User: My target is the ribosomal silencing factor RsfS from a Rhodospirillaceae bacterium, and my binder is a nanobody.

Target sequence: MSEILRDAALKVLDERKAENISLIDLSSCSALTDTMIVASGGSARQLGALSGYLRDAFSKLGHKGIRIEGLPQGDWVLVDAGDVIIHLFRPEVRNYYQIEEIWDKKESV

Starting nanobody: QVQLVESGGGLVQAGGSLRLSCAASGRTFSILLMGWFRQAPGKERDIVAAIETTVGLTYYADSVKGRFTISRDNAKNTVYLQMNSLKPEDTAVYYCNAASTDGDTGSFYNSWGQGTQVTVSS

This is the structural model for those sequences.
Amino acid sequence: MSEILRDAALKVLDERKAENISLIDLSSCSALTDTMIVASGGSARQLGALSGYLRDAFSKLGHKGIRIEGLPQGDWVLVDAGDVIIHLFRPEVRNYYQIEEIWDKKESV
Amino acid sequence: QVQLVESGGGLVQAGGSLRLSCAASGRTFSILLMGWFRQAPGKERDIVAAIETTVGLTYYADSVKGRFTISRDNAKNTVYLQMNSLKPEDTAVYYCNAASTDGDTGSFYNSWGQGTQVTVSS
Repeated sequence: MSEILRDAALKVLDERKAENISLIDLSSCSALTDTMIVASGGSARQLGALSGYLRDAFSKLGHKGIRIEGLPQGDWVLVDAGDVIIHLFRPEVRNYYQIEEIWDKKESV
Repeated sequence: QVQLVESGGGLVQAGGSLRLSCAASGRTFSILLMGWFRQAPGKERDIVAAIETTVGLTYYADSVKGRFTISRDNAKNTVYLQMNSLKPEDTAVYYCNAASTDGDTGSFYNSWGQGTQVTVSS
């Protein structure tokens, strides 16, 4: 099931031109979440739209109860689908916290 | 909107340990990341360690790996930095940081604590 949600999320992100997509396998270090996805978008409006497309895609798969944080501002948007967690960033936010180093360096929890 | 309250700094001899604490408070916020930065006199503020809040992924600067441990108490919105095997070069003001969103407006905030001095004597 989580692979289906993961693949649907990746498809949305790719079709809607999200950038710098990173996929982090959490199945060995999280009991609740199997996959984390990190991606960037060029504008807050794009991040808001991406989050809506993700919710819609998950709903079509019968998955409801998606938690979305960071709207309407849209600088850092969290889409929490339980088994899959997606972080969407404006590039300047991602760079400010050195997010590339944190998210690209998998660590045991 | 998030208020950060730090504690645990002080003077310690080389080889010693300190535990820093940072409690986050405020209404209607979601914290996405908490971390510790440090600034020695005449230096830039550098990241020391960070923890993201969904699954607890951590990051450590190379200079502290194996000596420092960041951890989080979700129930209290508190992050800790356990600092072991302290060296004189760890002397700095340590700042807690949080990246958060306002649950009502979605506004993004980059919040800092007041800083706590850590001094490691030889």

Where do they meet?

Reply: The site spans target strands bearing Met36, Trp76 and Leu78, the Gly70 to Asp75 loop, and a partly helical stretch from Val93 to Trp103. All structures and binding effects here are computed, so treat them as plausible estimates rather than measurements. Numbering runs sequentially along each chain, not by an antibody scheme, and every mutation is in the binder.

User: Take phenylalanine in place of Leu57, serine in place of Asn97 and methionine in place of Thr105. Leu57 in CDR2 rests on target Leu26, Met36 and Trp103; in CDR3, Asn97 grazes target Tyr97 and Thr105 the target loop. How is the bound state affected?

Reply: It is predicted to be destabilised, so the start remains the current lead. No reliable pose emerges to show which mutation is responsible.

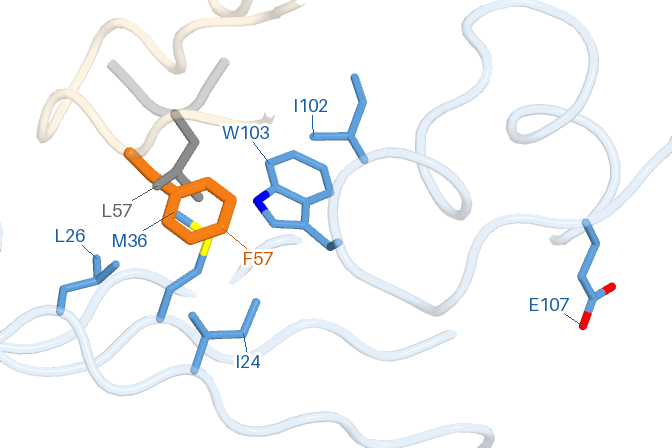
Phenylalanine in place of Leu57 near target Leu26, Met36 and Trp103, with the old side chain gray, the new one orange and target residues blue. Throughout, dashed lines are the polar contacts of just the one model drawn; the text counts only contacts that most of the models share.

User: Which way does affinity shift with glutamine in place of Thr54 and proline in place of Ala98? Thr54 in CDR2 lies against target Leu78 and Ile85, while Ala98 in CDR3 brushes target Tyr97.

Reply: Downward, by prediction. The pose is uncertain, but a long polar glutamine may suit that greasy patch poorly, or proline may distort the base of CDR3.

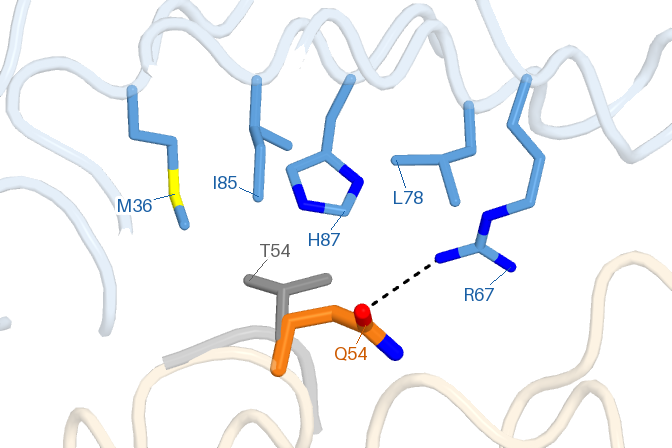
Glutamine in place of Thr54, with target Leu78, Ile85 and His87.

User: Consider isoleucine in place of that same Thr54, leucine in place of Tyr59 and serine in place of Gly106. Tyr59 in CDR2 hydrogen-bonds to target Glu101 and contacts target Ile102 and Lys105; Gly106 in CDR3 skims the target loop. Is binding unchanged?

Reply: No, predicted binding goes down, with no dependable pose. Leucine cannot supply tyrosine's hydrogen bond, which may be part of the cost.

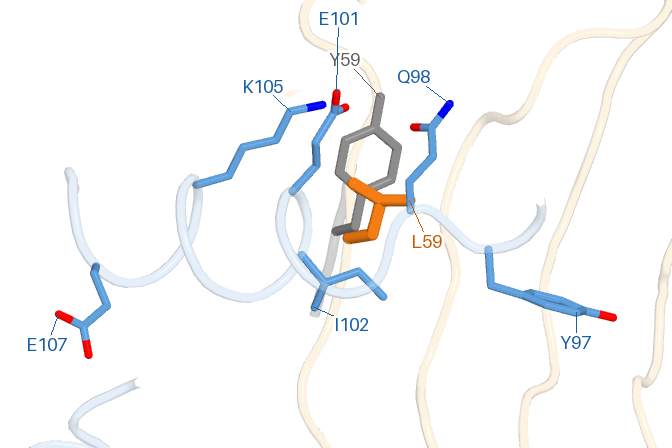
Leucine in place of Tyr59, with target Glu101, Ile102 and Lys105.

User: What about tyrosine in place of Gly106, beside the target loop, and phenylalanine in place of Asn110, a CDR3 residue hydrogen-bonded to target Tyr96 and Tyr97? Does this design bind less or more avidly?

Reply: Less avidly, the prediction suggests. Its placement is unclear, though two added rings may crowd the interface.

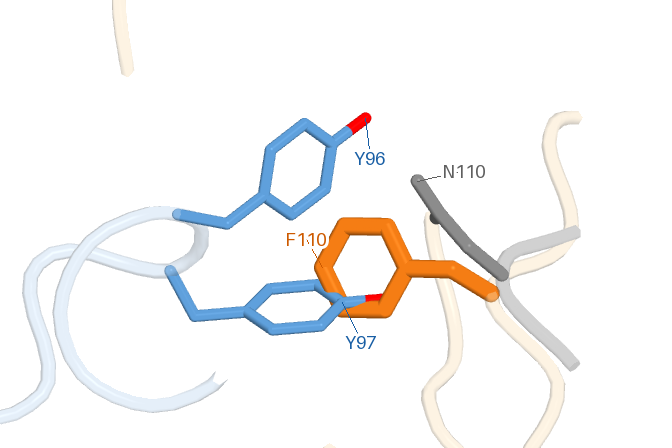
Phenylalanine in place of Asn110, overlaid on the earlier design's pose, with target Tyr96 and Tyr97.

User: In CDR3, Ala99 touches target Trp76 and Tyr97, and Thr101 touches target Gly70. Is binding lost or gained with glycine in place of Ala99 and valine in place of Thr101?

Reply: A gain is predicted, making this the current lead. Val101 keeps the contact with target Gly70, Gly99 only grazes target Tyr97, and binder Tyr59 loses its hydrogen bond to target Glu101. These contacts don't explain the gain; perhaps glycine lets CDR3 settle more comfortably.

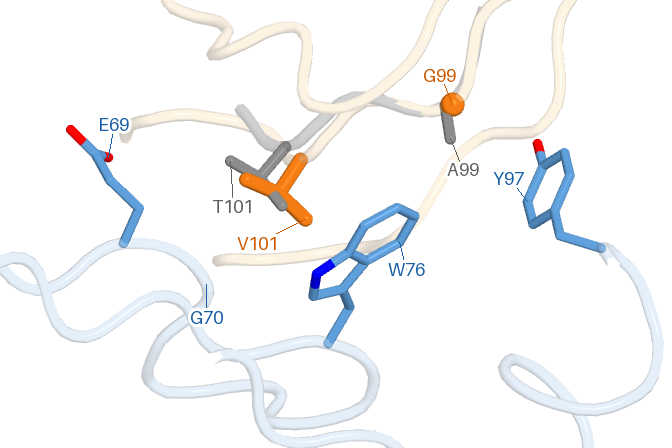
Valine in place of Thr101 and glycine in place of Ala99, with target Gly70, Trp76 and Tyr97.

User: What affinity change do you expect from phenylalanine in place of Leu32 and proline in place of Asn110? Leu32 in CDR1 leans on target Trp76, and Asn110 still hydrogen-bonds to target Tyr96 and Tyr97.

Reply: An increase is expected, and both mutations carry forward. Phe32 reaches target Glu69, Trp76, Leu78 and His87, while Pro110 sits against both tyrosines without the hydrogen bonds. Binder Glu52 also gains a hydrogen bond to target His87. The larger ring plausibly covers the strands better, though neither mutation is tested alone.

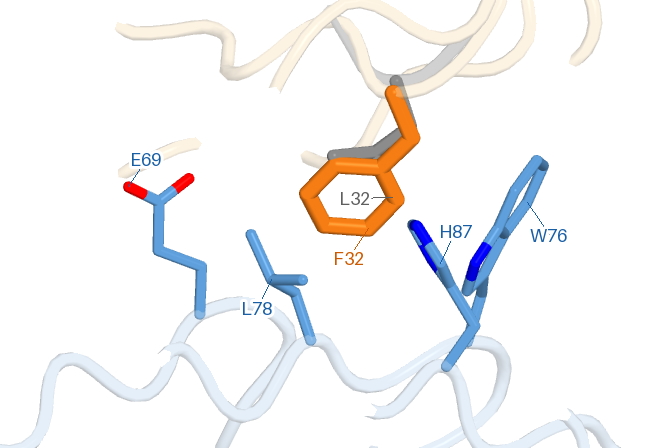
Phenylalanine in place of Leu32, with target Glu69, Trp76, Leu78 and His87.

User: How does the bound state respond to glutamate in place of Leu33 and tryptophan in place of Gly106? Leu33 in CDR1 nestles among target Trp76, Tyr97 and Trp103; Gly106 skims the target loop.

Reply: It is strongly destabilised in the prediction, and no trustworthy pose remains. Burying a charge among aromatic rings is probably costly, and tryptophan may not fit beside the loop.

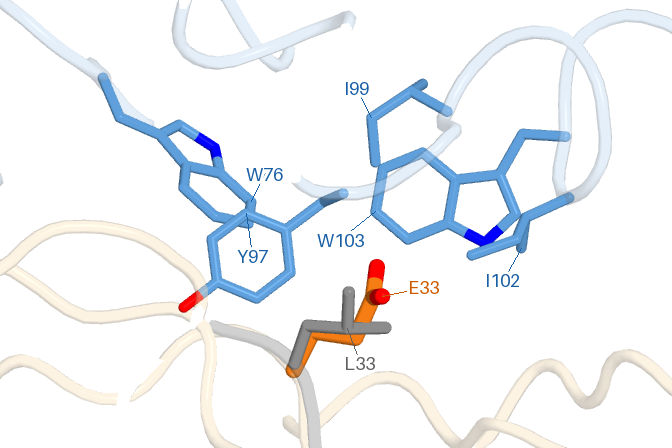
Glutamate in place of Leu33, overlaid on the earlier design's pose, with target Trp76, Tyr97 and Trp103.

User: Take leucine in place of Ile51, threonine in place of Asn97 and arginine in place of Ser107. Ile51 in CDR2 has no steady target contact, Asn97 now hydrogen-bonds to target Tyr97, and Ser107 in CDR3 brushes target Gln73. Which way does affinity move?

Reply: Predicted affinity moves upward, and this becomes the current lead. Leu51 stays off the target, Thr97 keeps the hydrogen bond, and Arg107 lightly touches target Gln73 and Asp75. Binder Phe108 gains a backbone hydrogen bond to that aspartate. Arginine's positive charge may help draw CDR3 toward it, but the credit can't be divided.

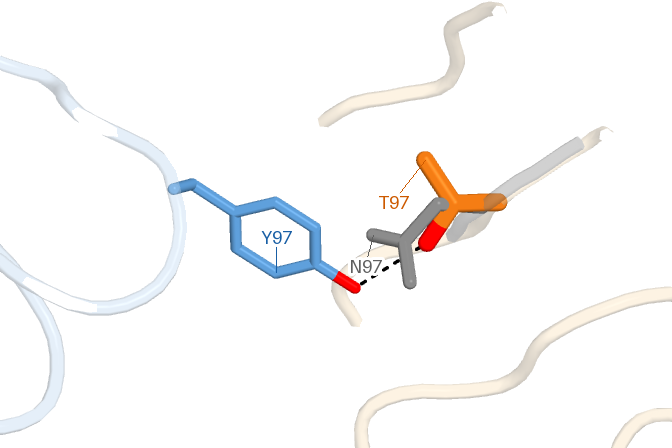
Threonine in place of Asn97, with target Tyr97.

User: Does binding stay the same with threonine in place of Val101, which touches target Gly70, and arginine in place of Pro110, which lies against target Tyr96 and Tyr97?

Reply: No, computed binding falls sharply, and the pose is unresolved. Threonine is tolerated in the starting design, so suspicion falls more on swapping compact proline for long, charged arginine.

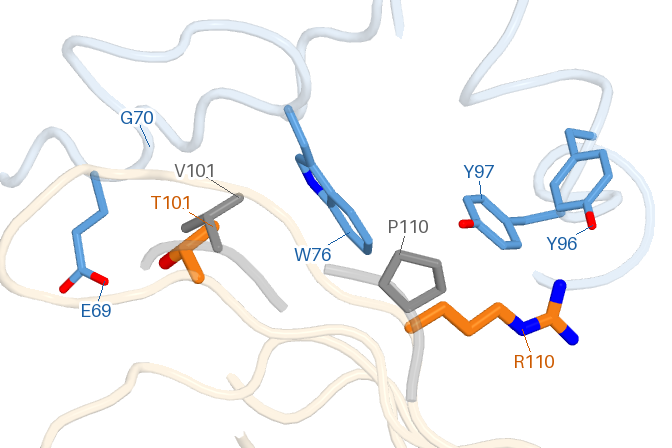
Arginine in place of Pro110 and threonine in place of Val101, with target Gly70, Tyr96 and Tyr97.

User: Glu52 in CDR2 contacts target Met36 and Trp103 and hydrogen-bonds to target His87. With only proline in place of Glu52, does the design bind less or more avidly?

Reply: Far less avidly, by prediction, and without a convincing pose. Proline cannot make that hydrogen bond and may also bend CDR2 out of shape.

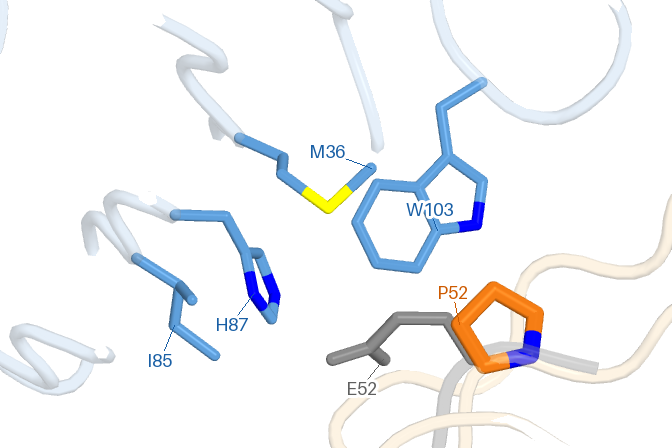
Proline in place of Glu52, with target Met36, His87 and Trp103.

User: Is binding lost or gained with glycine in place of Ala50 and isoleucine in place of Phe108? Ala50 in CDR2 touches target Ile102; Phe108 in CDR3 fits among target Asp75, Trp76, Val93 and Tyr97.

Reply: Predicted binding declines steeply. The new contacts can't be read reliably, but branched isoleucine probably fills the ring's space poorly, and glycine removes a small hydrophobic contact.

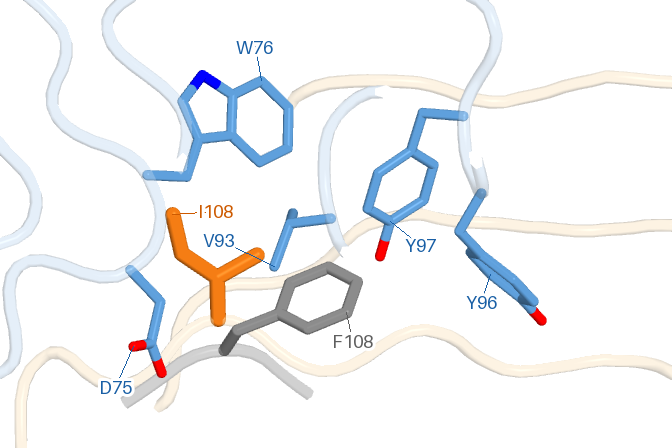
Isoleucine in place of Phe108, with target Asp75, Trp76, Val93 and Tyr97.

User: What is the expected affinity change for isoleucine in place of Leu33 and leucine in place of Phe108? Both existing residues press against target Trp76 and Tyr97.

Reply: A large predicted decrease, with no settled pose. Both mutations preserve hydrophobicity, so shape seems to matter. Each design lacking the Phe108 ring fares badly, although each carries a second mutation.

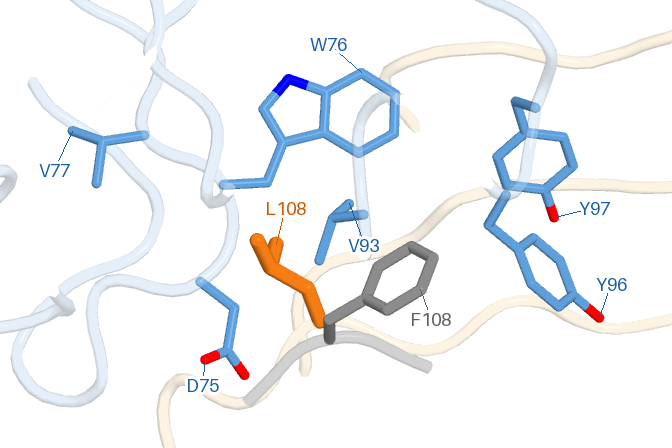
Leucine in place of Phe108, overlaid on the earlier design's pose, with target Trp76, Val93 and Tyr97.

User: How would you characterise the bound state with arginine in place of Gly106 and valine in place of Arg107? Both positions lightly touch the target loop, including Gln73 and Asp75.

Reply: It is modelled as greatly destabilised, with no clear placement. Net charge is the same, so the charge's location or glycine's small size and flexibility may be what counts.

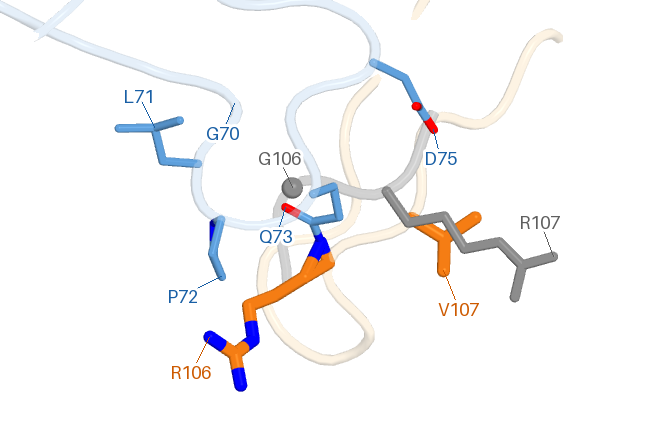
Arginine in place of Gly106 and valine in place of Arg107, with target Gly70, Gln73 and Asp75.

User: Ser30 in CDR1 hydrogen-bonds to target Glu69, and Thr105 shares a backbone hydrogen bond with target Gln73. Where does affinity go with arginine in place of Ser30 and leucine in place of Thr105?

Reply: Downward, in the prediction. Leu105 keeps the backbone bond. Arg30 forms a salt bridge with target Glu69 but also approaches target Arg67, so repulsion may offset it. Binder Phe32 loses contact with target His87, and binder Tyr59 its hydrogen bond to target Glu101, which may add to the cost.

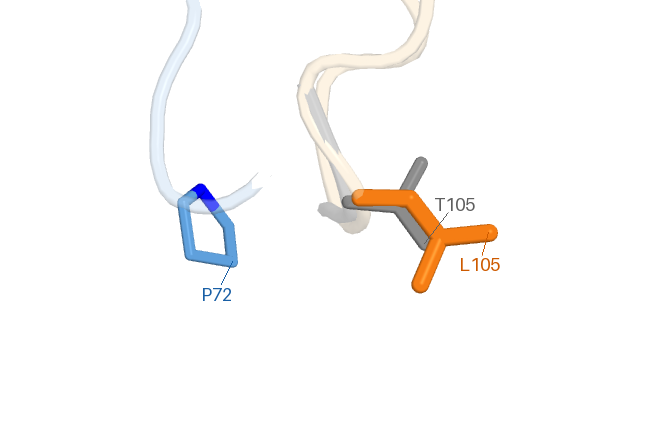
Leucine in place of Thr105, with target Pro72.

User: Gly103 in CDR3 has no consistent target contact. Does arginine in place of Gly103 leave binding unchanged?

Reply: No, predicted binding goes up, and this becomes the current lead. Arg103 only brushes target Leu71, so contacts offer little explanation. Replacing glycine might stiffen CDR3, or the positive charge might suit this acidic target.

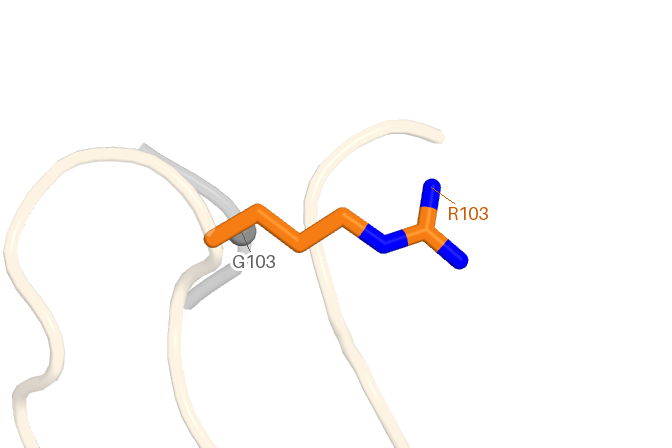
Arginine in place of Gly103, with no target residue near enough to draw.

User: Is binding less or more avid with isoleucine in place of Leu51, which stays off the target, and valine in place of Thr54, which rests on target Leu78 and Ile85?

Reply: Less avid, as computed. Val54 touches the same pair and Ile51 has no steady contact, so the contacts leave this unexplained. Every design replacing Thr54 fares worse, hinting that its hydroxyl matters, but undoing Leu51 could also contribute.

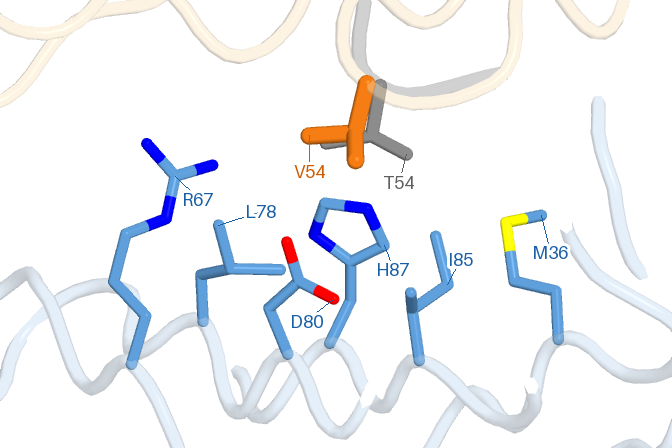
Valine in place of Thr54, with target Leu78, Asp80 and Ile85.

User: Is binding lost or gained with methionine in place of Thr58 and glutamine in place of Gly106? Thr58 in CDR2 grazes target Ile102, and Gly106 still skims the target loop.

Reply: A large loss is predicted. Met58 just reaches target Glu107, while Gln106 hydrogen-bonds to the backbone of target Gly70 and Leu71. However, hydrogen bonds vanish between binder Tyr59 and target Glu101, and between binder Gly99 and target Tyr97. A side chain at 106 may win local contacts while displacing the binder elsewhere.

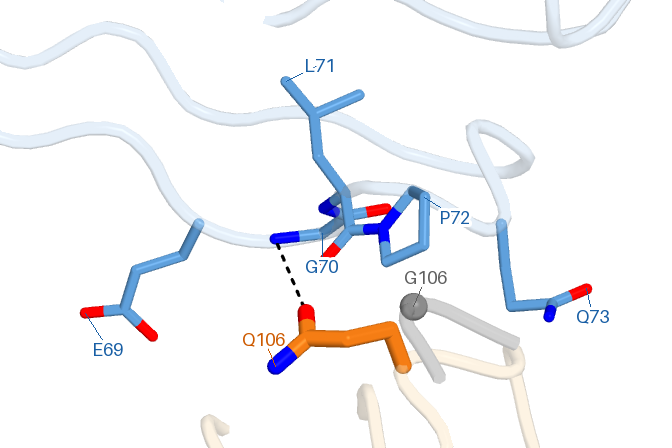
Glutamine in place of Gly106, with target Gly70, Leu71 and Pro72.

User: What affinity change is expected for glutamine in place of Gly99, whose backbone hydrogen-bonds to target Tyr97?

Reply: A predicted decrease. Gln99 reaches target Trp76 and Tyr96, but target Tyr97 loses its hydrogen bonds with the binder backbone at 98 and 99, and its contact with binder Leu33. Glycine probably leaves that tyrosine room, consistent with the earlier gain when it replaces alanine.

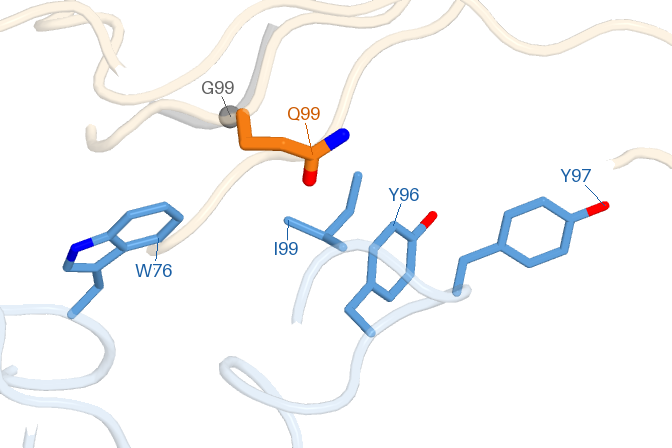
Glutamine in place of Gly99, with target Trp76, Tyr96 and Tyr97.

User: Which design is best overall?

Reply: The one that adds Arg103, also carrying Phe32, Leu51, Thr97, Gly99, Val101, Arg107 and Pro110. It is predicted to bind far better than the start, with a confidently modelled interface.

Its sequence: QVQLVESGGGLVQAGGSLRLSCAASGRTFSIFLMGWFRQAPGKERDIVAALETTVGLTYYADSVKGRFTISRDNAKNTVYLQMNSLKPEDTAVYYCTAGSVDRDTGRFYPSWGQGTQVTVSS

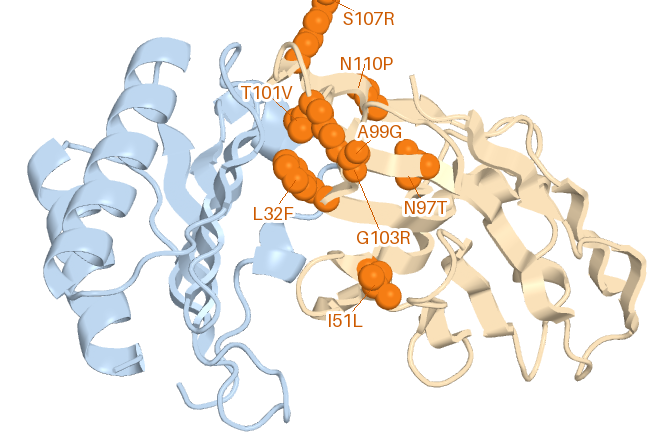
The whole final complex, with the target pale blue, the binder pale orange and side chains that differ from the start as orange spheres.

User: What does this target want from a binder?

Reply: The predictions favor closely fitted hydrophobic side chains: binder Phe32, Leu33 and Phe108 around target Trp76, binder Val55 and Leu57 on target Met36, and compact Pro110 against target Tyr96. They also favor keeping binder Thr54, along with hydrogen bonds from binder Ser30, Glu52, Tyr59 and Thr97 to target Glu69, His87, Glu101 and Tyr97, respectively.

In CDR3, they favor arginine at 103 and glycine at 99 and 106, where the backbone seems to need room. They disfavor proline at binder position 52, charge at 33 or 110, arginine at 30 and aliphatic replacements at 108. Only the mutations at 52, 99 and 103 are isolated, so the other preferences are more tentative.